Scientist: The target is HypA, a hydrogenase maturation factor from Selenomonadaceae: MAIAEGILDIAQSHARTHEAQRIERIHLLLGELSGVETEALSLAFSSVIRGTIAENAALTWERVPLTGRCHDCGRERRIRPADYLCPDCGGGMEIIGGREMRVDYIEME

The starting minibinder has 80 residues: QKRRLLFEENFPPPGEGIGLSRNNLHDYIFYLFQEEVKSAKEIRKLERAAERQMKKYPPGRPFTLEEQKRILEEVKKELQ

In silico complex, binder last:
């Protein structure tokens, strides 16, 4: 619920600044690290948009994989769950992608 | 006319406002400590600490926010 409300707040604030009549789409970037359950988010979002300029908006998203870079050898790769060591050299990984949790863009009228 | 507006800032930060699954919390813990914990030995210590703390709670559901907070606090103590 709180995430859905935050998304709507951001979208409405910007739409209002641009004097939009309706929000048609809110598109998210959702990193694997975010832990967001998209079906639950979509359901919560449908509840919070009632009676707003976003009441008919589509909620869509793009997933971003959890990726890291090895501290020792510098190779970049997808981080598998609970597996934070480089398979090539055994060094520790640093997360470089998959932290995204944001409104990417909105479409408004 | 329809217009598209682009955004560049994350919100909310990862791990806030929702309880995480066991795997997602492992990833979040690693993310939080990755600047302090870099060697294989230290990473394994962090993973074992996280697992030990998570075992205190029932499996098969996401952690509550209070459970998550307690896990993070106890893991931090084990590393300090």
């Amino acid at each position: 619920m709180a995430i859905a409300e935050g998304i709507l707040d951001i979208a409405q604030s910007h739409a209002r600044t641009h004097e939009a009549q309706r929000i048609e789409r809110i598109h998210l970037l959702l990193g694997e690290l975010s832990g967001v359950e998209t079906e639950a988010l979509s359901l919560a979002f449908s509840s919070v948009i009632r009676g707003t300029i976003a009441e008919n908006a589509a909620l869509t998203w793009e997933r971003v994989p959890l990726t890291g870079r090895c501290h020792d050898c510098g190779r970049e790769r997808r981080i598998r769950p609970a597996d934070y060591l480089c398979p090539d050299c055994g060094g520790g990984m640093e997360i470089i992608g998959g932290r995204e949790m944001r409104v990417d863009y909105i479409e408004m009228e | 006319q329809k217009r598209r507006l682009l955004f560049e800032e994350n919100f909310p930060p990862p791990g806030e406002g929702i309880g995480l699954s066991r795997n997602n919390l492992h990833d979040y813990i690693f993310y939080l400590f990755q600047e302090e914990v870099k060697s294989a030995k230290e990473i394994r210590k962090l993973e074992r600490a996280a697992e030990r703390q998570m075992k205190k709670y029932p499996p098969g559901r996401p952690f509550t926010l209070e459970e998550q907070k307690r896990i993070l606090e106890e893991v931090k103590k084990e590393l300090q």

Where does it sit?

Colleague: Its first strand pairs with the target strand around Ile106, the following loop lies against the target helix bearing Ile7 and Ile10, and its helices cover HypA's Tyr84, Leu85 and Ile95. All structures and outcomes here are computed, not measured.

Scientist: Should I prioritize a binder with glutamate in place of Gln34?

Colleague: No, predicted binding falls. Gln34 hydrogen-bonds to the backbone of target Ile95. Glutamate lacks the amide donor, a possible cause, though the variant cannot be placed reliably.

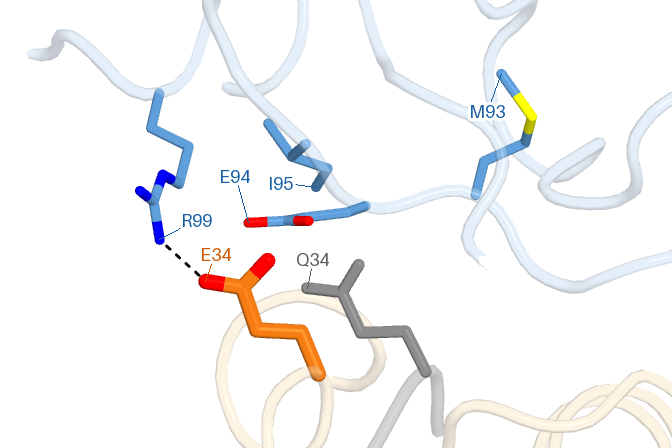
Glutamate (orange) in place of Gln34 (gray), with target Met93, Glu94, Ile95 and Arg99 (blue). Here and below, any dashes link polar atoms that lie close in one sampled model; the description keeps to bonds found in a majority of the models.

Scientist: What is the net effect of isoleucine in place of Leu5, glycine in place of Asp27 and lysine in place of Glu47?

Colleague: A large predicted gain, making this the running best. Ile5 keeps the backbone bond to target Ile106 and trades target His14 for Met108. Gly27 retains only its backbone bond to target Tyr84, while Lys47 hydrogen-bonds to the backbone of target Ala82. Removing two carboxylates near this loop may help, but no mutation is isolated.

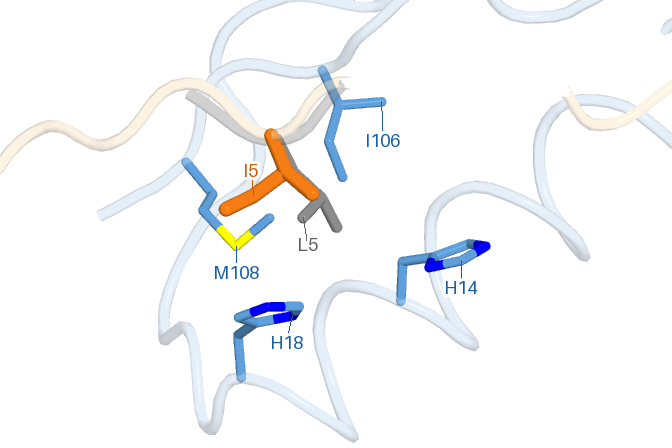
Isoleucine in place of Leu5, with target His14, His18, Ile106 and Met108.

Scientist: Do tyrosine in place of Gly27, isoleucine in place of Phe30 and threonine in place of Ile43 favour binding?

Colleague: They strongly disfavour it in the prediction, leaving no trustworthy pose. Phe30 touches target Tyr84, Met93 and Ile95, and Ile43 also meets that tyrosine. Shrinking both while enlarging position 27 plausibly spoils the hydrophobic fit.

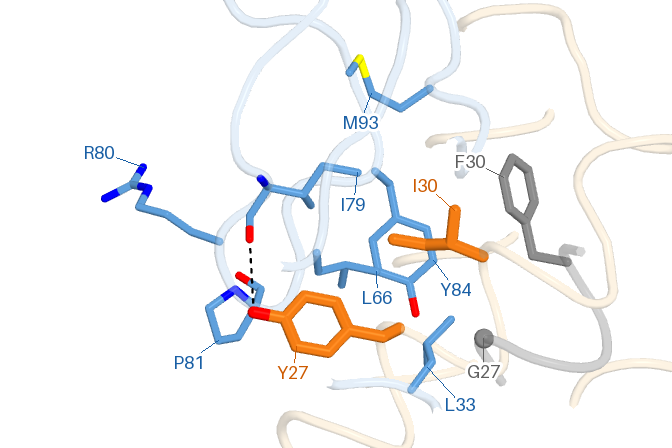
Tyrosine in place of Gly27 and isoleucine in place of Phe30, near target Leu66, Tyr84 and Met93.

Scientist: Should I prioritize valine in place of Arg4, valine in place of Ile18 and isoleucine in place of Ala40?

Colleague: No, predicted binding falls sharply. Arg4's salt bridge to target Glu107 disappears, and Val4 takes over Ile5's partners, suggesting the strand slips by one residue. Val18 still touches target Ile3, and Ile40 meets target Leu85.

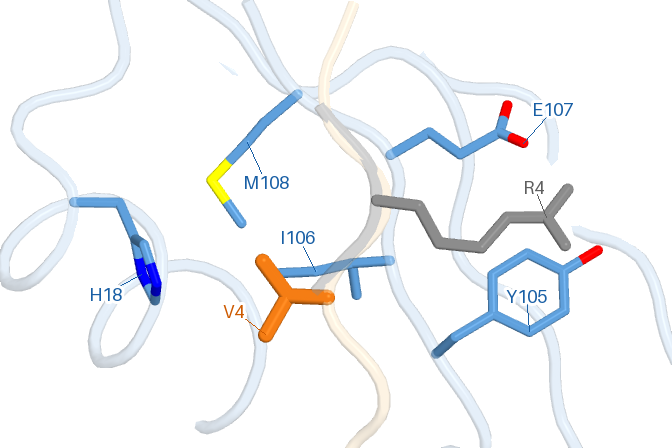
Valine in place of Arg4, with target His18, Ile106, Glu107 and Met108.

Scientist: What is the net effect of histidine in place of Lys2, leucine in place of Phe11 and alanine in place of Lys38?

Colleague: A predicted loss. Leu11 lacks the ring's reach to target Ile3, Leu28, Leu30 and Val103, and Ala38 only grazes target His71. His2's contact with target Glu24 apparently cannot compensate.

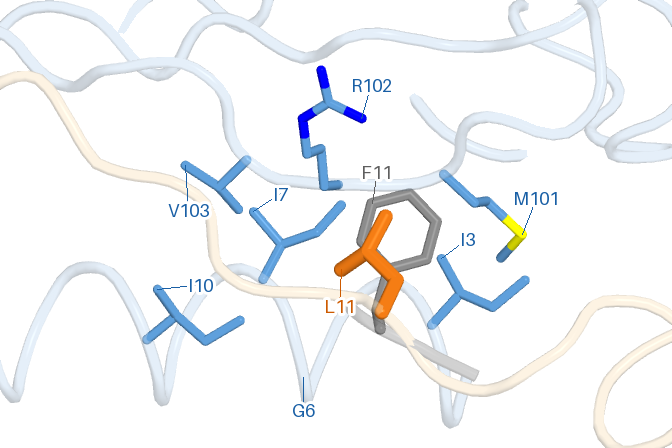
Leucine in place of Phe11, with target Ile3, Ile7, Met101 and Val103.

Scientist: Do asparagine in place of Glu9, tyrosine in place of Ile18 and leucine in place of Ala40 favour binding?

Colleague: They heavily disfavour modelled binding. Glu9 hydrogen-bonds to target His14, and Ile18 rests against target Ile3 and Met101. A lost bond or crowding could be responsible, but the new pose is too uncertain to tell.

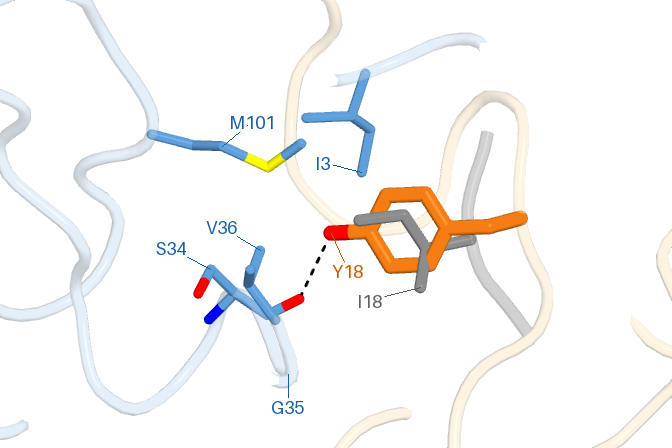
Tyrosine in place of Ile18, with target Ile3, Gly35, Val36 and Met101.

Scientist: Should I prioritize valine in place of Ala40 alone?

Colleague: No, expected binding falls. Valine presses against target Leu85 and Gly91, in a loop alanine only skims, but Lys38 loses target His71 and Ile43 loses target Tyr84. The added bulk may displace its neighbours.

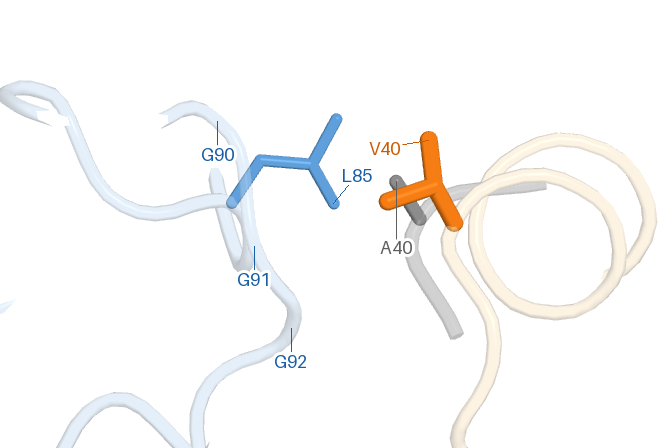
Valine in place of Ala40, with target Leu85, Gly90, Gly91 and Gly92.

Scientist: What is the net effect of phenylalanine in place of Pro14?

Colleague: A predicted gain, carried forward. Proline hardly reaches target Arg99, whereas phenylalanine lies against both it and target Leu33, probably burying more nonpolar surface.

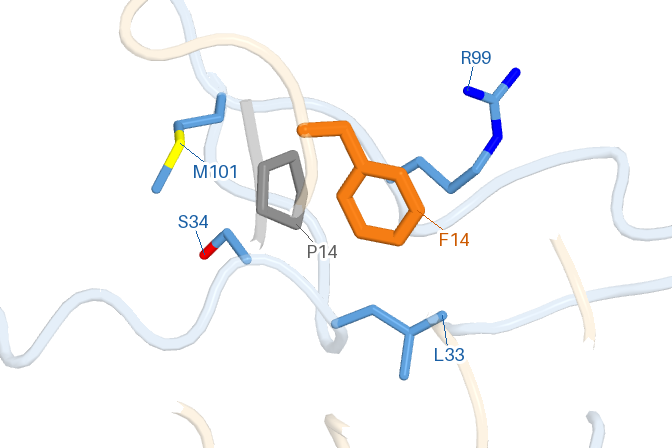
Phenylalanine in place of Pro14, with target Leu33 and Arg99.

Scientist: Does asparagine in place of Pro12 favour binding?

Colleague: It favours predicted binding and joins the running best. Asn12 keeps target Met101 and adds target Ile3, while Arg4 gains a hydrogen bond to target Tyr105. Removing proline's constraint may let the loop settle.

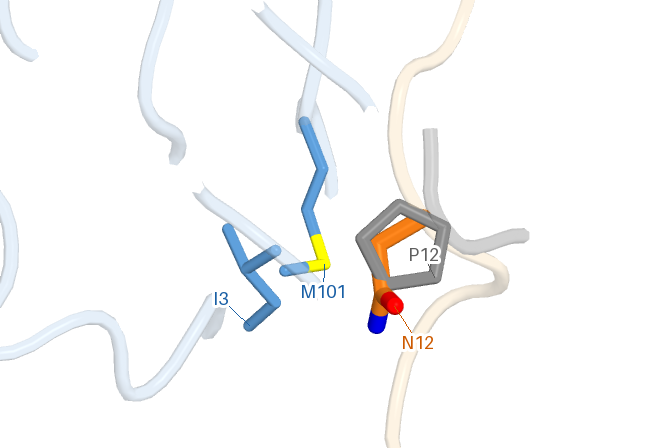
Asparagine in place of Pro12, with target Ile3 and Met101.

Scientist: Should I prioritize glutamine in place of Glu8?

Colleague: No, computed binding falls. Glu8 touches target Arg102, while Gln8 finds no lasting partner here, perhaps because the charge attraction is gone.

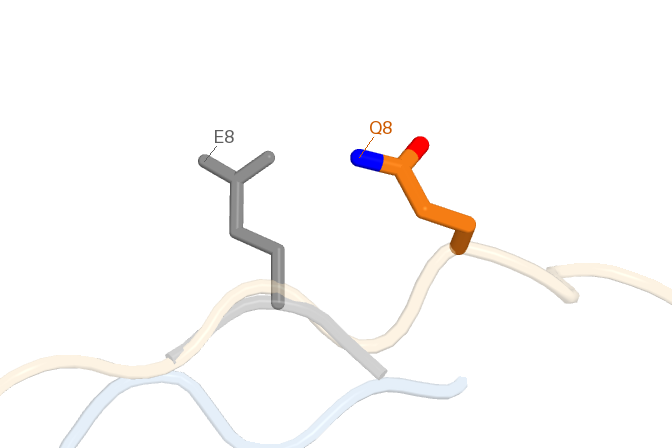
Glutamine in place of Glu8, with the old binder overlaid on the new pose and no target residue near enough to draw.

Scientist: What is the net effect of glutamine in place of Glu8, serine in place of Lys47 and isoleucine in place of Gln68?

Colleague: A large predicted loss. Gln8 does touch target Arg102 here, but Ser47 loses the bond to target Ala82, presumably being too short. The binder's Asn12 and Phe14 also shed contacts, and position 68 stays off the interface.

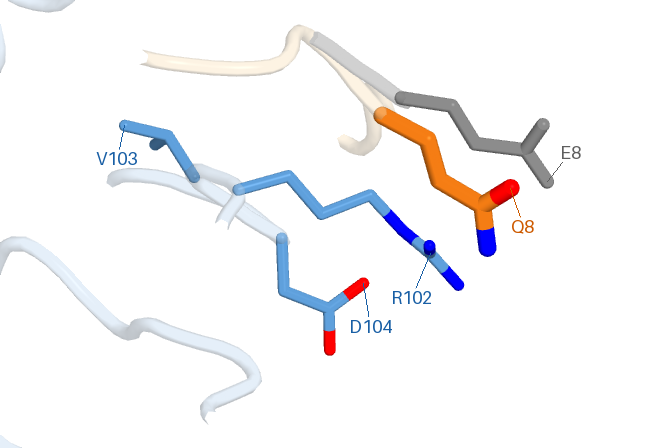
Glutamine in place of Glu8, with target Arg102, Val103 and Asp104.

Scientist: Do leucine in place of Ile5, proline in place of Phe14 and glutamine in place of Lys47 favour binding?

Colleague: They strongly disfavour predicted binding. Leu5 adds contact with target His14, but Pro14 gives up target Leu33, and Gln47 bonds to the target backbone at Tyr84 instead of Ala82. Undoing the helpful Phe14 mutation likely contributes.

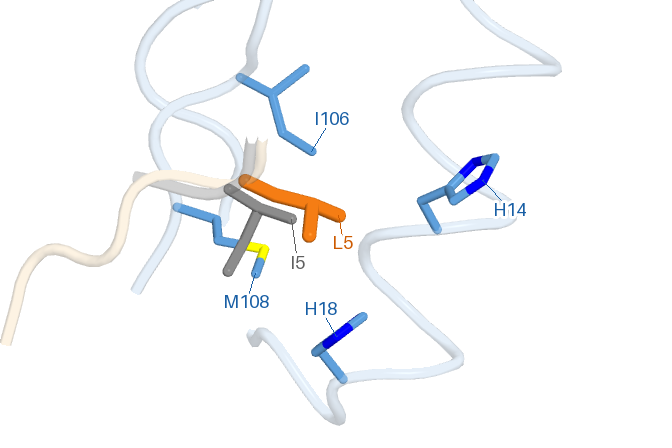
Leucine in place of Ile5, with target His14, His18, Ile106 and Met108.

Scientist: Should I prioritize tyrosine in place of Ile5, methionine in place of Phe11 and methionine in place of Tyr31?

Colleague: No, modelled binding falls. Tyr5 trades target Met108 for His14, and Met11 misses target Leu28 and Leu30, while Met31 keeps target Arg99. Poorer filling at position 11 is one possible cause.

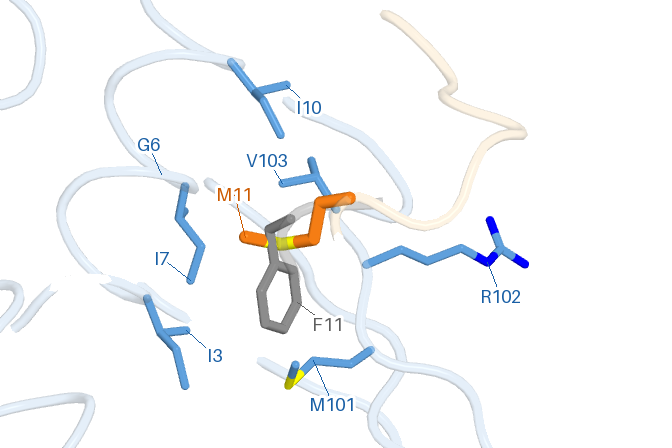
Methionine in place of Phe11, with target Ile7, Ile10, Met101 and Arg102.

Scientist: What is the net effect of tryptophan in place of Phe7, leucine in place of Phe11 and valine in place of Ile43?

Colleague: A predicted loss. Trp7, perhaps too bulky, loses the backbone bond to target Asp104 and contact with target His14, Tyr105 and Ile106. Leu11 again misses the target's two leucines, and Val43 leaves target Gly92.

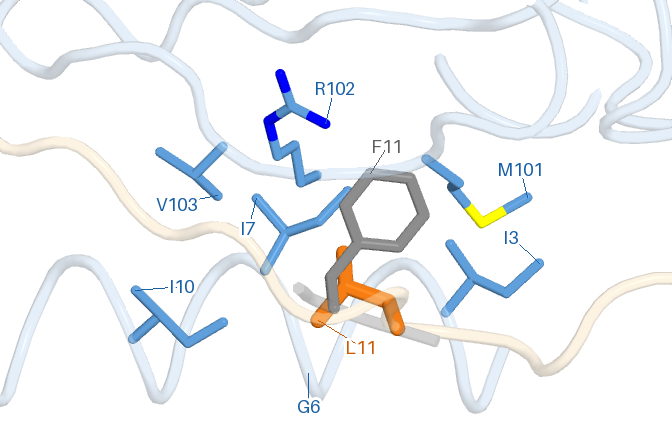
Leucine in place of Phe11, with target Gly6, Ile7, Ile10 and Met101.

Scientist: Does glutamate in place of Asn24 favour binding?

Colleague: It strongly disfavours computed binding. Either side chain touches target Leu33, but Phe14 loses that leucine and Asn12 loses target Ile3. The contacts at position 24 itself don't explain the drop.

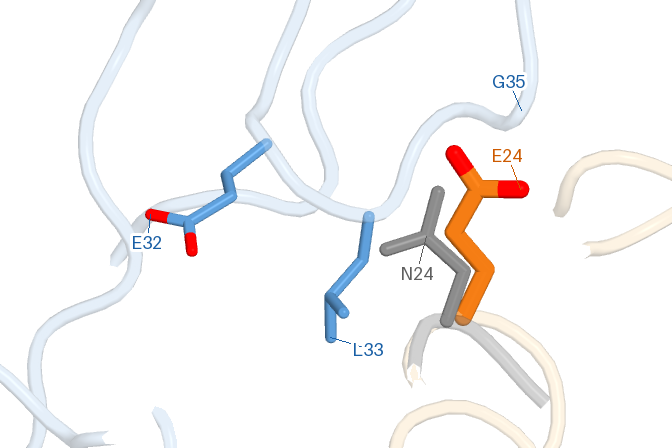
Glutamate in place of Asn24, with target Glu32, Leu33 and Gly35.

Scientist: Should I prioritize glutamine in place of Glu8, lysine in place of Pro13 and glutamate in place of Asn24?

Colleague: Yes, predicted binding rises, and all three are kept. Gln8 now makes backbone bonds with target Val103 and Asp104, plus another hydrogen bond to that aspartate. Glu24 still touches target Leu33, and Lys13, like proline, only brushes target Met101. Gln8 and Glu24 each hurt alone, so context matters. Replacing proline may free the loop to extend the strand pairing, but Lys13 is never tried alone.

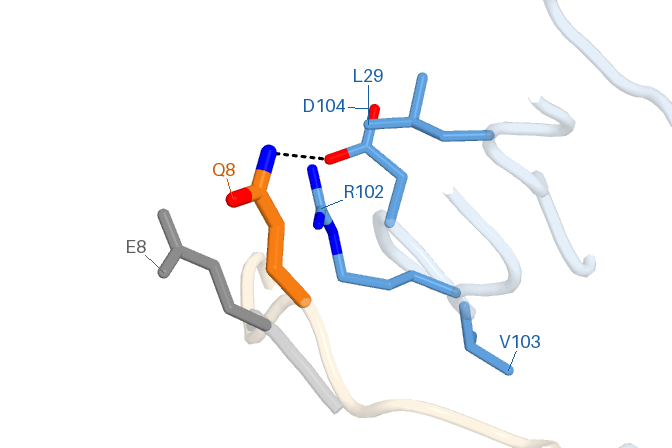
Glutamine in place of Glu8, with target Leu29, Arg102, Val103 and Asp104.

Scientist: Which design is best overall?

Colleague: That last variant, with a confidently modelled interface and far better predicted binding than the start: QKRRILFQENFNKFGEGIGLSRNELHGYIFYLFQEEVKSAKEIRKLKRAAERQMKKYPPGRPFTLEEQKRILEEVKKELQ

It carries Ile5, Gln8, Asn12, Lys13, Phe14, Glu24, Gly27 and Lys47.

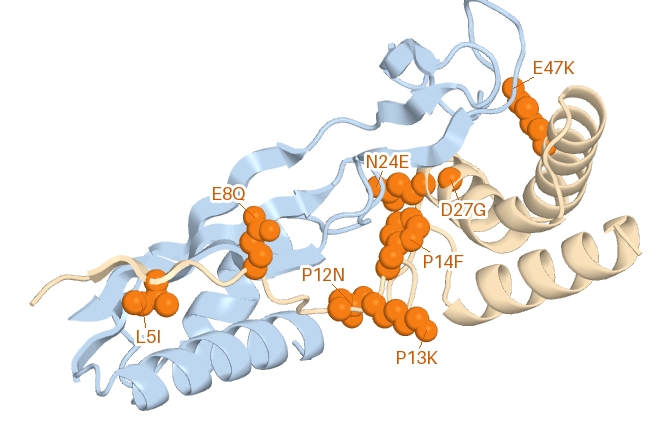
The final complex, with the target pale blue, the binder pale orange and the mutated side chains as orange spheres.

Scientist: What does this target want from a binder?

Colleague: The predictions favour a strand paired in register with HypA's, with Arg4 bridging to target Glu107 and an aliphatic residue at position 5. In the loop, they favour phenylalanines at 7 and 11, between the target's helix and strands, and at 14, against target Leu33 and Arg99. Around target Tyr84, they favour hydrophobic Phe30 and Ile43, small residues at 27 and 40, and Lys47 reaching the backbone, with Gln34 bonding to target Ile95. Several of these preferences rest on combined mutations.

They argue against extra bulk at binder position 40, proline at 12 or 14, glutamate at 34, and introducing Gln8 or Glu24 alone.